The target was a C-type lysozyme inhibitor domain-containing protein from Pseudomonas, possibly a single domain of it. The binding site covered several strands and their neighboring loops.

Target sequence: MRLYGVTLTLLALLGGCVSQPGGAPWTHWVCDGDIDLHWRHVDGAADQVEVRLEATERVYQLNRQEVGSGTFYTDGQLAFHSKGKQGLVYWAQTDELIGRGCKAPGK

Starting antibody Fv: VH: EVTLKESGPALVKPTQTLTLTCTFSGFLLATSDNDAGWIRQPPGKALEWLANIESDDEKVYNPSLKNRLTISKDTSKNQVVLTMTNMDPVDTATYYCARLILGYMDVWGQGTMVTVSS VL: DIQMTQSPSSLSASVGDRVTITCLASEDIKLLLAWYQQKPGKAPKLLIIAAKYLESGVPSRFSGSGSGTDYTLTISSLQPEDFATYYCQQILALPFTFGGGTKVEIK

Modelled complex:
Amino acid sequence: MRLYGVTLTLLALLGGCVSQPGGAPWTHWVCDGDIDLHWRHVDGAADQVEVRLEATERVYQLNRQEVGSGTFYTDGQLAFHSKGKQGLVYWAQTDELIGRGCKAPGK
Amino acid sequence: EVTLKESGPALVKPTQTLTLTCTFSGFLLATSDNDAGWIRQPPGKALEWLANIESDDEKVYNPSLKNRLTISKDTSKNQVVLTMTNMDPVDTATYYCARLILGYMDVWGQGTMVTVSS
Amino acid sequence: DIQMTQSPSSLSASVGDRVTITCLASEDIKLLLAWYQQKPGKAPKLLIIAAKYLESGVPSRFSGSGSGTDYTLTISSLQPEDFATYYCQQILALPFTFGGGTKVEIK
Repeated sequence: MRLYGVTLTLLALLGGCVSQPGGAPWTHWVCDGDIDLHWRHVDGAADQVEVRLEATERVYQLNRQEVGSGTFYTDGQLAFHSKGKQGLVYWAQTDELIGRGCKAPGK
Repeated sequence: EVTLKESGPALVKPTQTLTLTCTFSGFLLATSDNDAGWIRQPPGKALEWLANIESDDEKVYNPSLKNRLTISKDTSKNQVVLTMTNMDPVDTATYYCARLILGYMDVWGQGTMVTVSS
Repeated sequence: DIQMTQSPSSLSASVGDRVTITCLASEDIKLLLAWYQQKPGKAPKLLIIAAKYLESGVPSRFSGSGSGTDYTLTISSLQPEDFATYYCQQILALPFTFGGGTKVEIK
């Protein structure tokens, strides 16, 4: 009986690369001080990203604001400024930095 | 270590076209996600942003100078080039190139002084 | 264009003094502000990004603060190497304007 569940679970894992509705696969960046950041664009909303912080275990939904360099996203609480392969994340309401020098691991 | 060096003429006559070249060392424009830009500073005056060229080759210009500026890059030579047409004595300045990260100019060249006079 | 007004335009100070330089933007720039240091005959050097975060290698006696339209650079205990001209720059909107500069001179 349990052999069926293990076999089926393994087969399901082999097939899974497609994101659930409401998000693409997560992009993983590491910031200075080994801070983990996960983010993704929201399907059907090109001006939104979701950001997941290791420390809070929360998903923040951020909206794009027009800026002259890169892309700036915020919900008024969290700010994420990105360009290409680099980023900066901080609390918009306080002086508290979360991460700078954020980029893909191994870079 | 990343370094930038501006090169071009020290003296230009009014109405001539200025061409400045920025050469990058310790950093490859071809594989970079950074932008590059040009800034000038008239003697004893404030800095003025001129133009950026982005990693995807998009070009952004100071609107007040847009008709006179052209920025380009040659990744095979690891260079960024600025041209500025119809030079005038008021354009006398030190011209800097810079590398940008998120719009912040994190590495600057030493600057090159350009004098415009007859 | 977003106007950046620095004050004072110059000041005289002694080694060990606390120095405060202000930058006023003509509209909310959403913390998208840099501070640069320039010594005579040299290129500017980036000190602070996003109004408050020190670049690598910048001494901890430098700090940035502010929000909205009002921003401040502080040197808590002035050192001989800090005599220079300081510029703010906004990066919210084209053209990316600089302040007029603040020259810090030895008394």

No measurements enter this account: every structure and outcome was computed. Binder residues carry H: or L: for the heavy or light chain, and target residues have no prefix. Numbering is sequential along each chain.

Each mutant was compared with the parent, the best design up to that point. The first combined H:E54D in CDR-H2 with L:Y53F in CDR-L2. The glutamate had formed a salt bridge with K83, and the tyrosine had rested against Y90 and L97. The modelled interface improved greatly, and this mutant became the parent. The shorter aspartate kept the bridge and also lay against K83, while the phenylalanine added contacts with D95 and E96. H:D33 gained hydrogen bonds to Q86. A closer fit at either mutated position could explain the gain, so neither could take the credit alone.

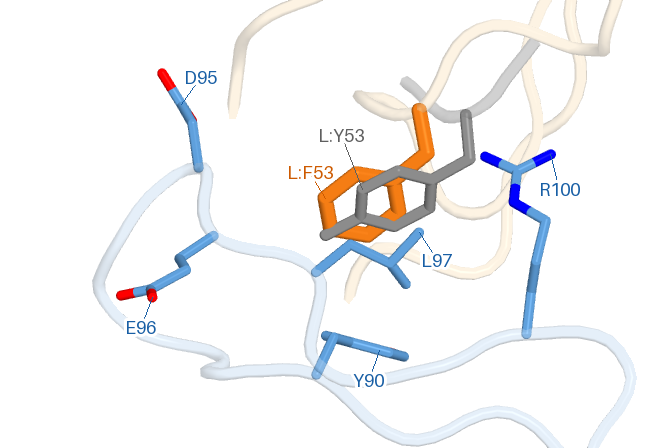
L:Y53F beside Y90, D95, E96 and L97, with the old side chain gray, the new one orange and target residues blue. Throughout, dashed lines are the polar contacts of just the one model drawn; only those that persist from model to model count as bonds in the text.

L:F96T replaced a CDR-L3 ring that lay against G68. The mutation was predicted to be harmless but offered no advantage, so it was not kept. Threonine made no lasting target contact, while L:L94 now met G68, perhaps compensating for the missing ring.

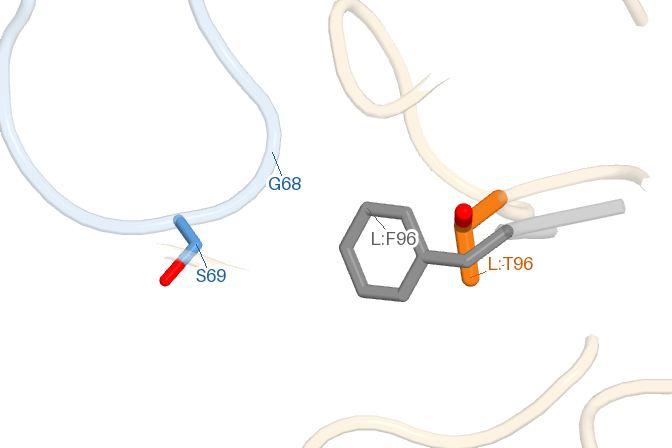
L:F96T with target residues G68 and S69.

H:G103A added a methyl group in CDR-H3, where the glycine backbone had hydrogen-bonded to S69. Computed binding stayed about level, and the parent was retained. Alanine only grazed S69, suggesting that this hydrogen bond was not essential.

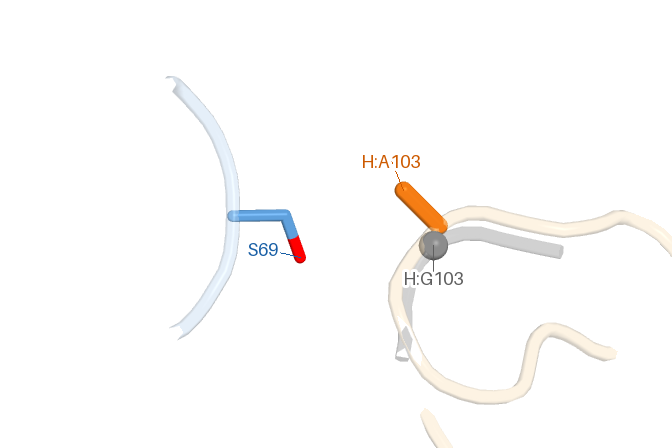
H:G103A beside target residue S69.

L:F53N put a small amide in place of the ring that touched Y90, D95, E96 and L97. Computed binding went down. Asparagine reached only L97, probably because it lacked the broad surface needed to cover this patch.

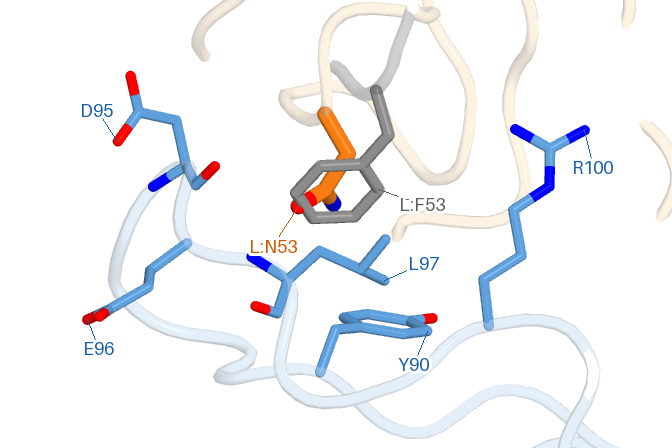
L:F53N with Y90, D95, E96 and L97.

H:D35Q and H:D54E altered the CDR-H1 and CDR-H2 aspartates that both formed salt bridges with K83. The pair was computed to be unfavorable. H:E54 preserved its bridge, but neutral H:Q35 left K83 and hydrogen-bonded to S69. Losing a charge partner for the lysine was a plausible cause, although the longer glutamate may also have contributed.

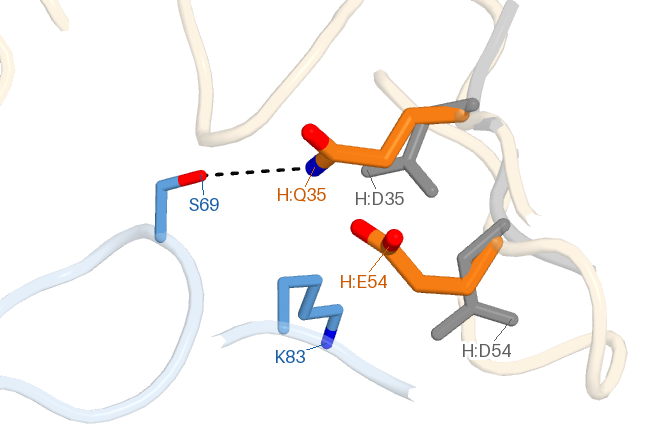
H:D35Q and H:D54E with S69 and K83.

H:D33Y was paired with L:L32N. The CDR-H1 aspartate had lain along G84, K85 and Q86, hydrogen-bonding to the target backbone, and the CDR-L1 leucine had touched V67. The modelled interface deteriorated sharply. The binder shifted, with tyrosine reaching K103 and A104 and asparagine only skimming S69 and H81. H:D35 and H:D54 both lost their bridges to K83. Either the added bulk or the loss of a hydrophobic contact could have displaced the binder.

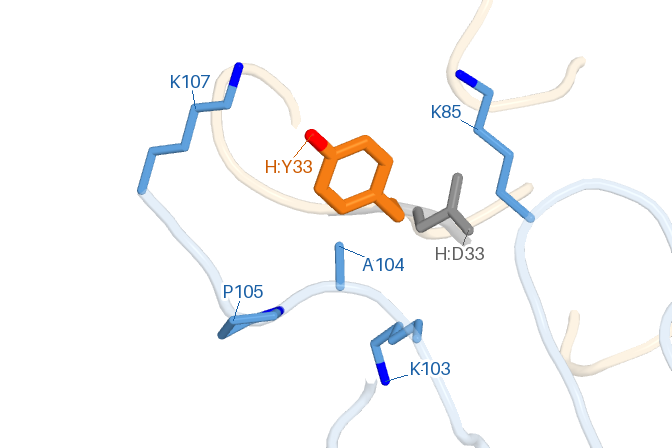
H:D33Y with K85, K103 and A104, the old binder laid onto the new pose.

Another mutant joined H:N34V, at a residue that brushed Q86, with L:I49Y, at a framework residue that touched L88. Computed binding was essentially unchanged, and neither mutation was kept. Valine remained marginal to the interface. Tyrosine held L88 and reached R100, but the L:L54 backbone lost its hydrogen bond to that arginine, so gains and losses may have cancelled.

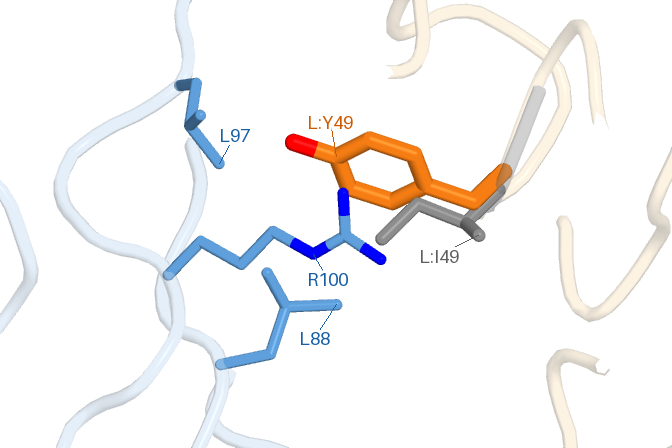
L:I49Y near L88, L97 and R100.

L:L32Y and L:F53H changed the leucine at V67 and the ring spanning Y90 and D95 to L97. Together they were predicted to be very harmful. No reliable placement of the binder emerged, so there were no new contacts to explain the result or divide the blame.

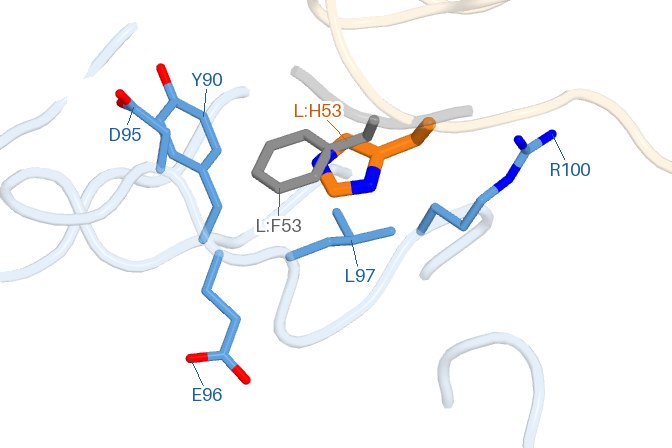
L:F53H with Y90, D95, E96 and L97.

H:L102H changed the CDR-H3 leucine nestled among H81, S82, K83, G87 and L88. Computed binding went down steeply. Histidine kept all those neighbors and added hydrogen bonds to the backbone of H81 and Q86, while H:D33 lost its hold on Q86. Burying a polar ring means stripping water from it, and here that cost probably exceeded what the new bonds returned.

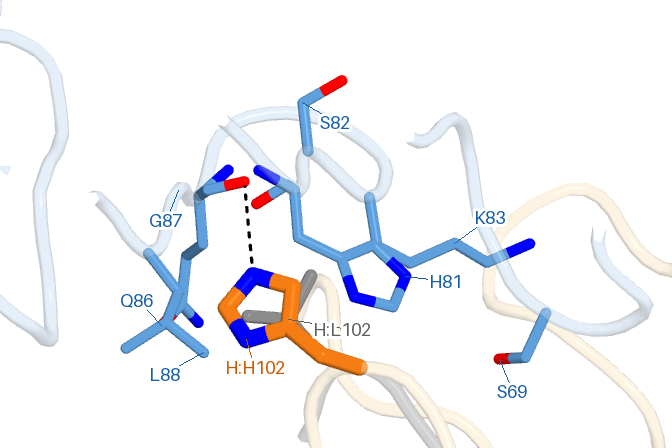
H:L102H among H81, S82, K83, Q86, G87 and L88.

L:L32Y on its own replaced the leucine touching V67 with a larger, aromatic side chain. It was computed to be strongly unfavorable. The binder moved, tyrosine made only glancing contact with V67, F72 and H81, and H:D33 lost hydrogen bonds to the backbone of K85 and Q86. The ring probably did not fit the available space. This mutation could have sufficed to spoil the earlier pairing with L:F53H.

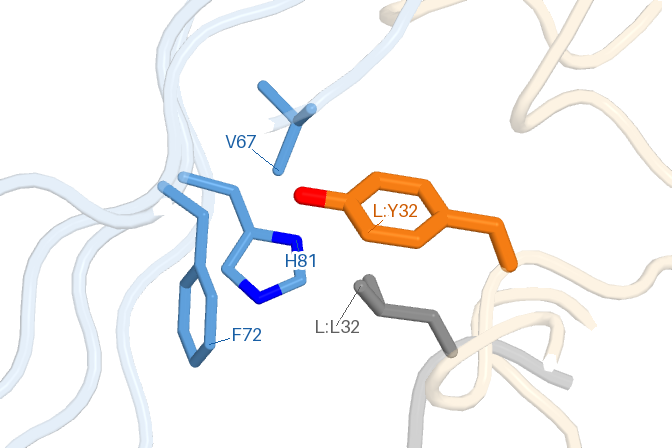
L:L32Y beside V67, F72 and H81.

L:I49V shortened the framework side chain against L88, while L:A93Y enlarged a CDR-L3 residue that lightly touched G68. The modelled interface deteriorated greatly. Valine had no consistent target contact, and tyrosine scarcely reached E66. Lost packing at L88, poorly accommodated bulk in CDR-L3, or both may have been responsible.

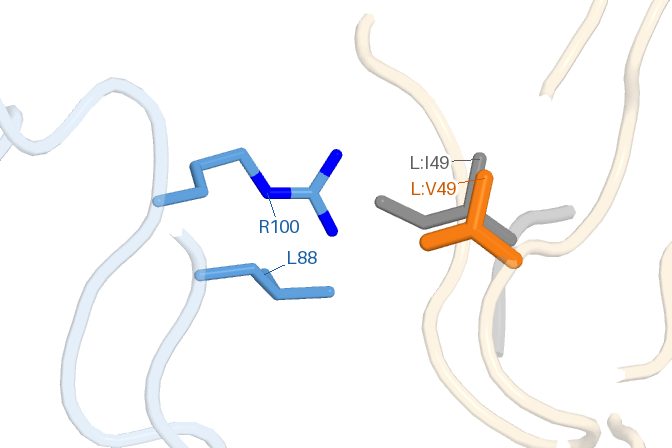
L:I49V with L88 and R100.

H:I101V trimmed a CDR-H3 residue in faint contact with Q86, and L:F53Y restored the hydroxyl to the ring over Y90 and D95 to L97. The combination was predicted to be harmful. Valine still grazed Q86, whereas tyrosine lost D95 and gained a hydrogen bond to the E96 backbone. Like the first mutant, this was consistent with a preference for phenylalanine, but neither comparison isolated it.

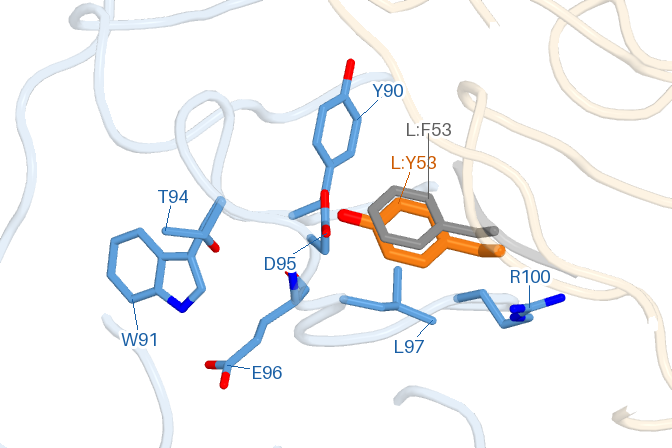
L:F53Y with Y90, D95, E96 and L97.

L:L31Q put an amide in place of a CDR-L1 leucine that rested on A92. Computed binding went up, and the mutant became the parent. Glutamine hydrogen-bonded to the A92 backbone, and neighboring L:L32 gained contact with F72. An accessible backbone group in a loop plausibly suited a polar partner better than a hydrocarbon.

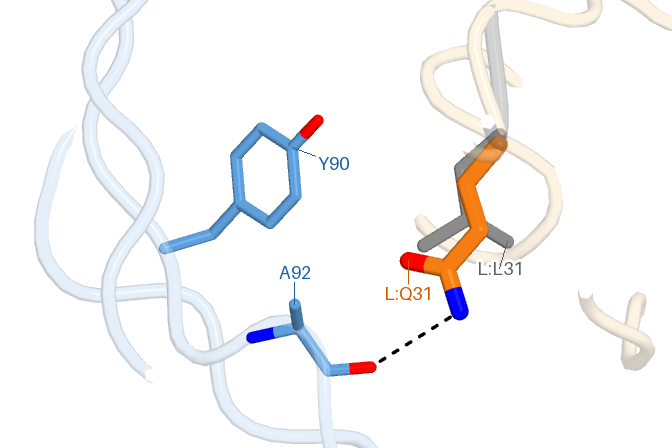
L:L31Q near Y90 and A92.

On this new parent, L:F53N again removed the ring covering Y90 and D95 to L97. The modelled interface deteriorated. Asparagine touched only L97, now with a hydrogen bond to its backbone, while L:K52 and L:L54 lost hydrogen bonds to W91 and R100, respectively. The new polar contact apparently could not replace broad aromatic packing.

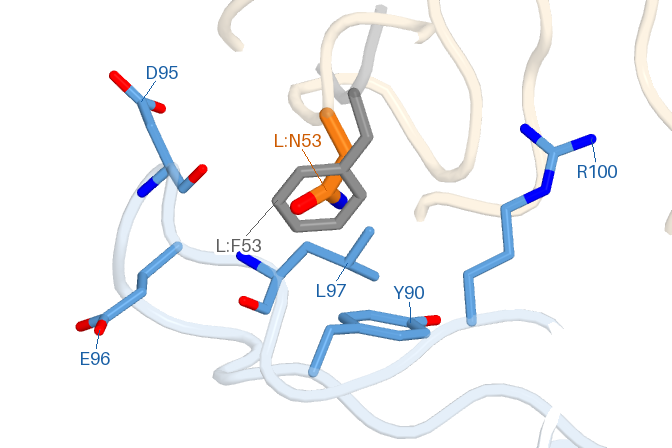
L:F53N beside Y90, D95, E96, L97 and R100.

L:K30I exchanged a CDR-L1 lysine lying against F72 for a branched hydrophobic residue. It was predicted to be helpful and was carried into the parent. Isoleucine kept F72 and added Q65. A compact, uncharged side chain probably made a better neighbor for the phenyl ring than flexible lysine did.

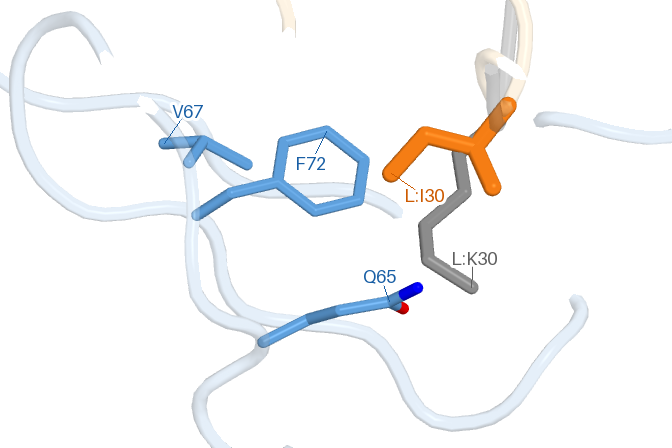
L:K30I with Q65, V67 and F72.

H:N34I replaced an asparagine that, in this parent, hydrogen-bonded to Q86. The mutation was computed to be neutral and was not adopted. Isoleucine found no stable partner on the target. Together with the earlier valine, this suggested that the position contributed little.

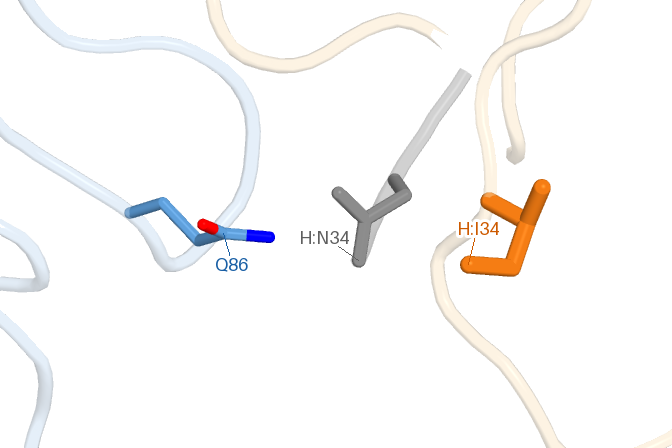
H:N34I beside Q86.

H:D35N removed a charge paired with K83, and L:L32I moved the branch point of the side chain touching V67 and F72. Computed binding went down, and the parent stood. Both new residues kept their neighbors, but asparagine could not form the salt bridge. The lost charge was the likelier cause, in line with the H:D35Q mutant, although neither mutation at H:D35 was tested alone.

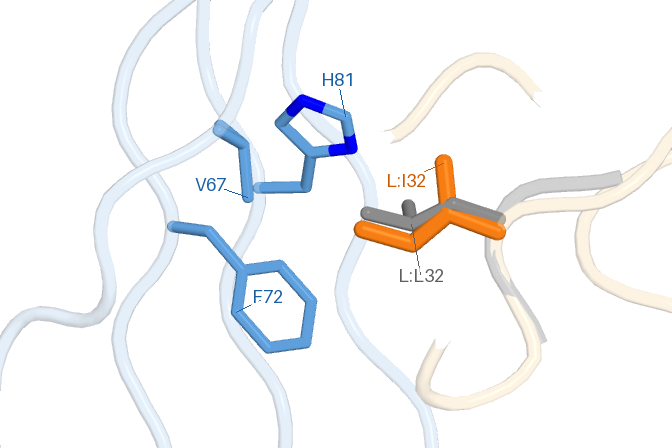
L:L32I with V67, F72 and H81.

The best design overall carried H:E54D, L:K30I, L:L31Q and L:Y53F. Its interface was modelled with confidence, and it was predicted to be far better than the start.

Final design: VH: EVTLKESGPALVKPTQTLTLTCTFSGFLLATSDNDAGWIRQPPGKALEWLANIDSDDEKVYNPSLKNRLTISKDTSKNQVVLTMTNMDPVDTATYYCARLILGYMDVWGQGTMVTVSS VL: DIQMTQSPSSLSASVGDRVTITCLASEDIIQLLAWYQQKPGKAPKLLIIAAKFLESGVPSRFSGSGSGTDYTLTISSLQPEDFATYYCQQILALPFTFGGGTKVEIK

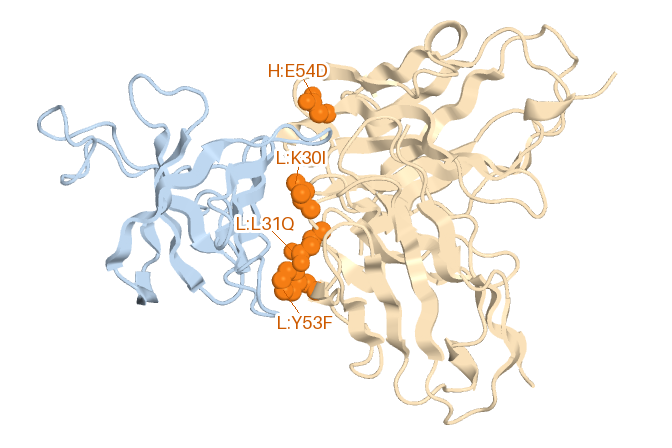
The final complex, with the target pale blue, the binder pale orange and side chains that differ from the start as orange spheres.

On the heavy chain, the predictions favored aspartates at H:35 and H:54 around K83, with leucine at H:102 against the strand residues from H81 to L88. H:D33 lay along K85 and Q86, though its own contribution was never separated. On the light chain, they favored aliphatic side chains near V67 and F72, namely isoleucine at L:30 and leucine at L:32. They also favored glutamine at L:31 to meet the A92 backbone and phenylalanine at L:53 across Y90 and L97. Around these, L:I49 reached L88, L:K52 hydrogen-bonded to the target backbone, and L:E55 paired with R100.

Positions H:34, H:103 and L:96 tolerated the substitutions tried. The clearest changes to avoid were histidine at H:102, tyrosine at L:32 and asparagine at L:53. Paired mutations also argued, less directly, against neutralizing H:35 and against shortening L:49 while enlarging L:93. In these predictions, an added hydrogen bond helped at the A92 loop but did not make up for replacing a well-fitted hydrophobic side chain.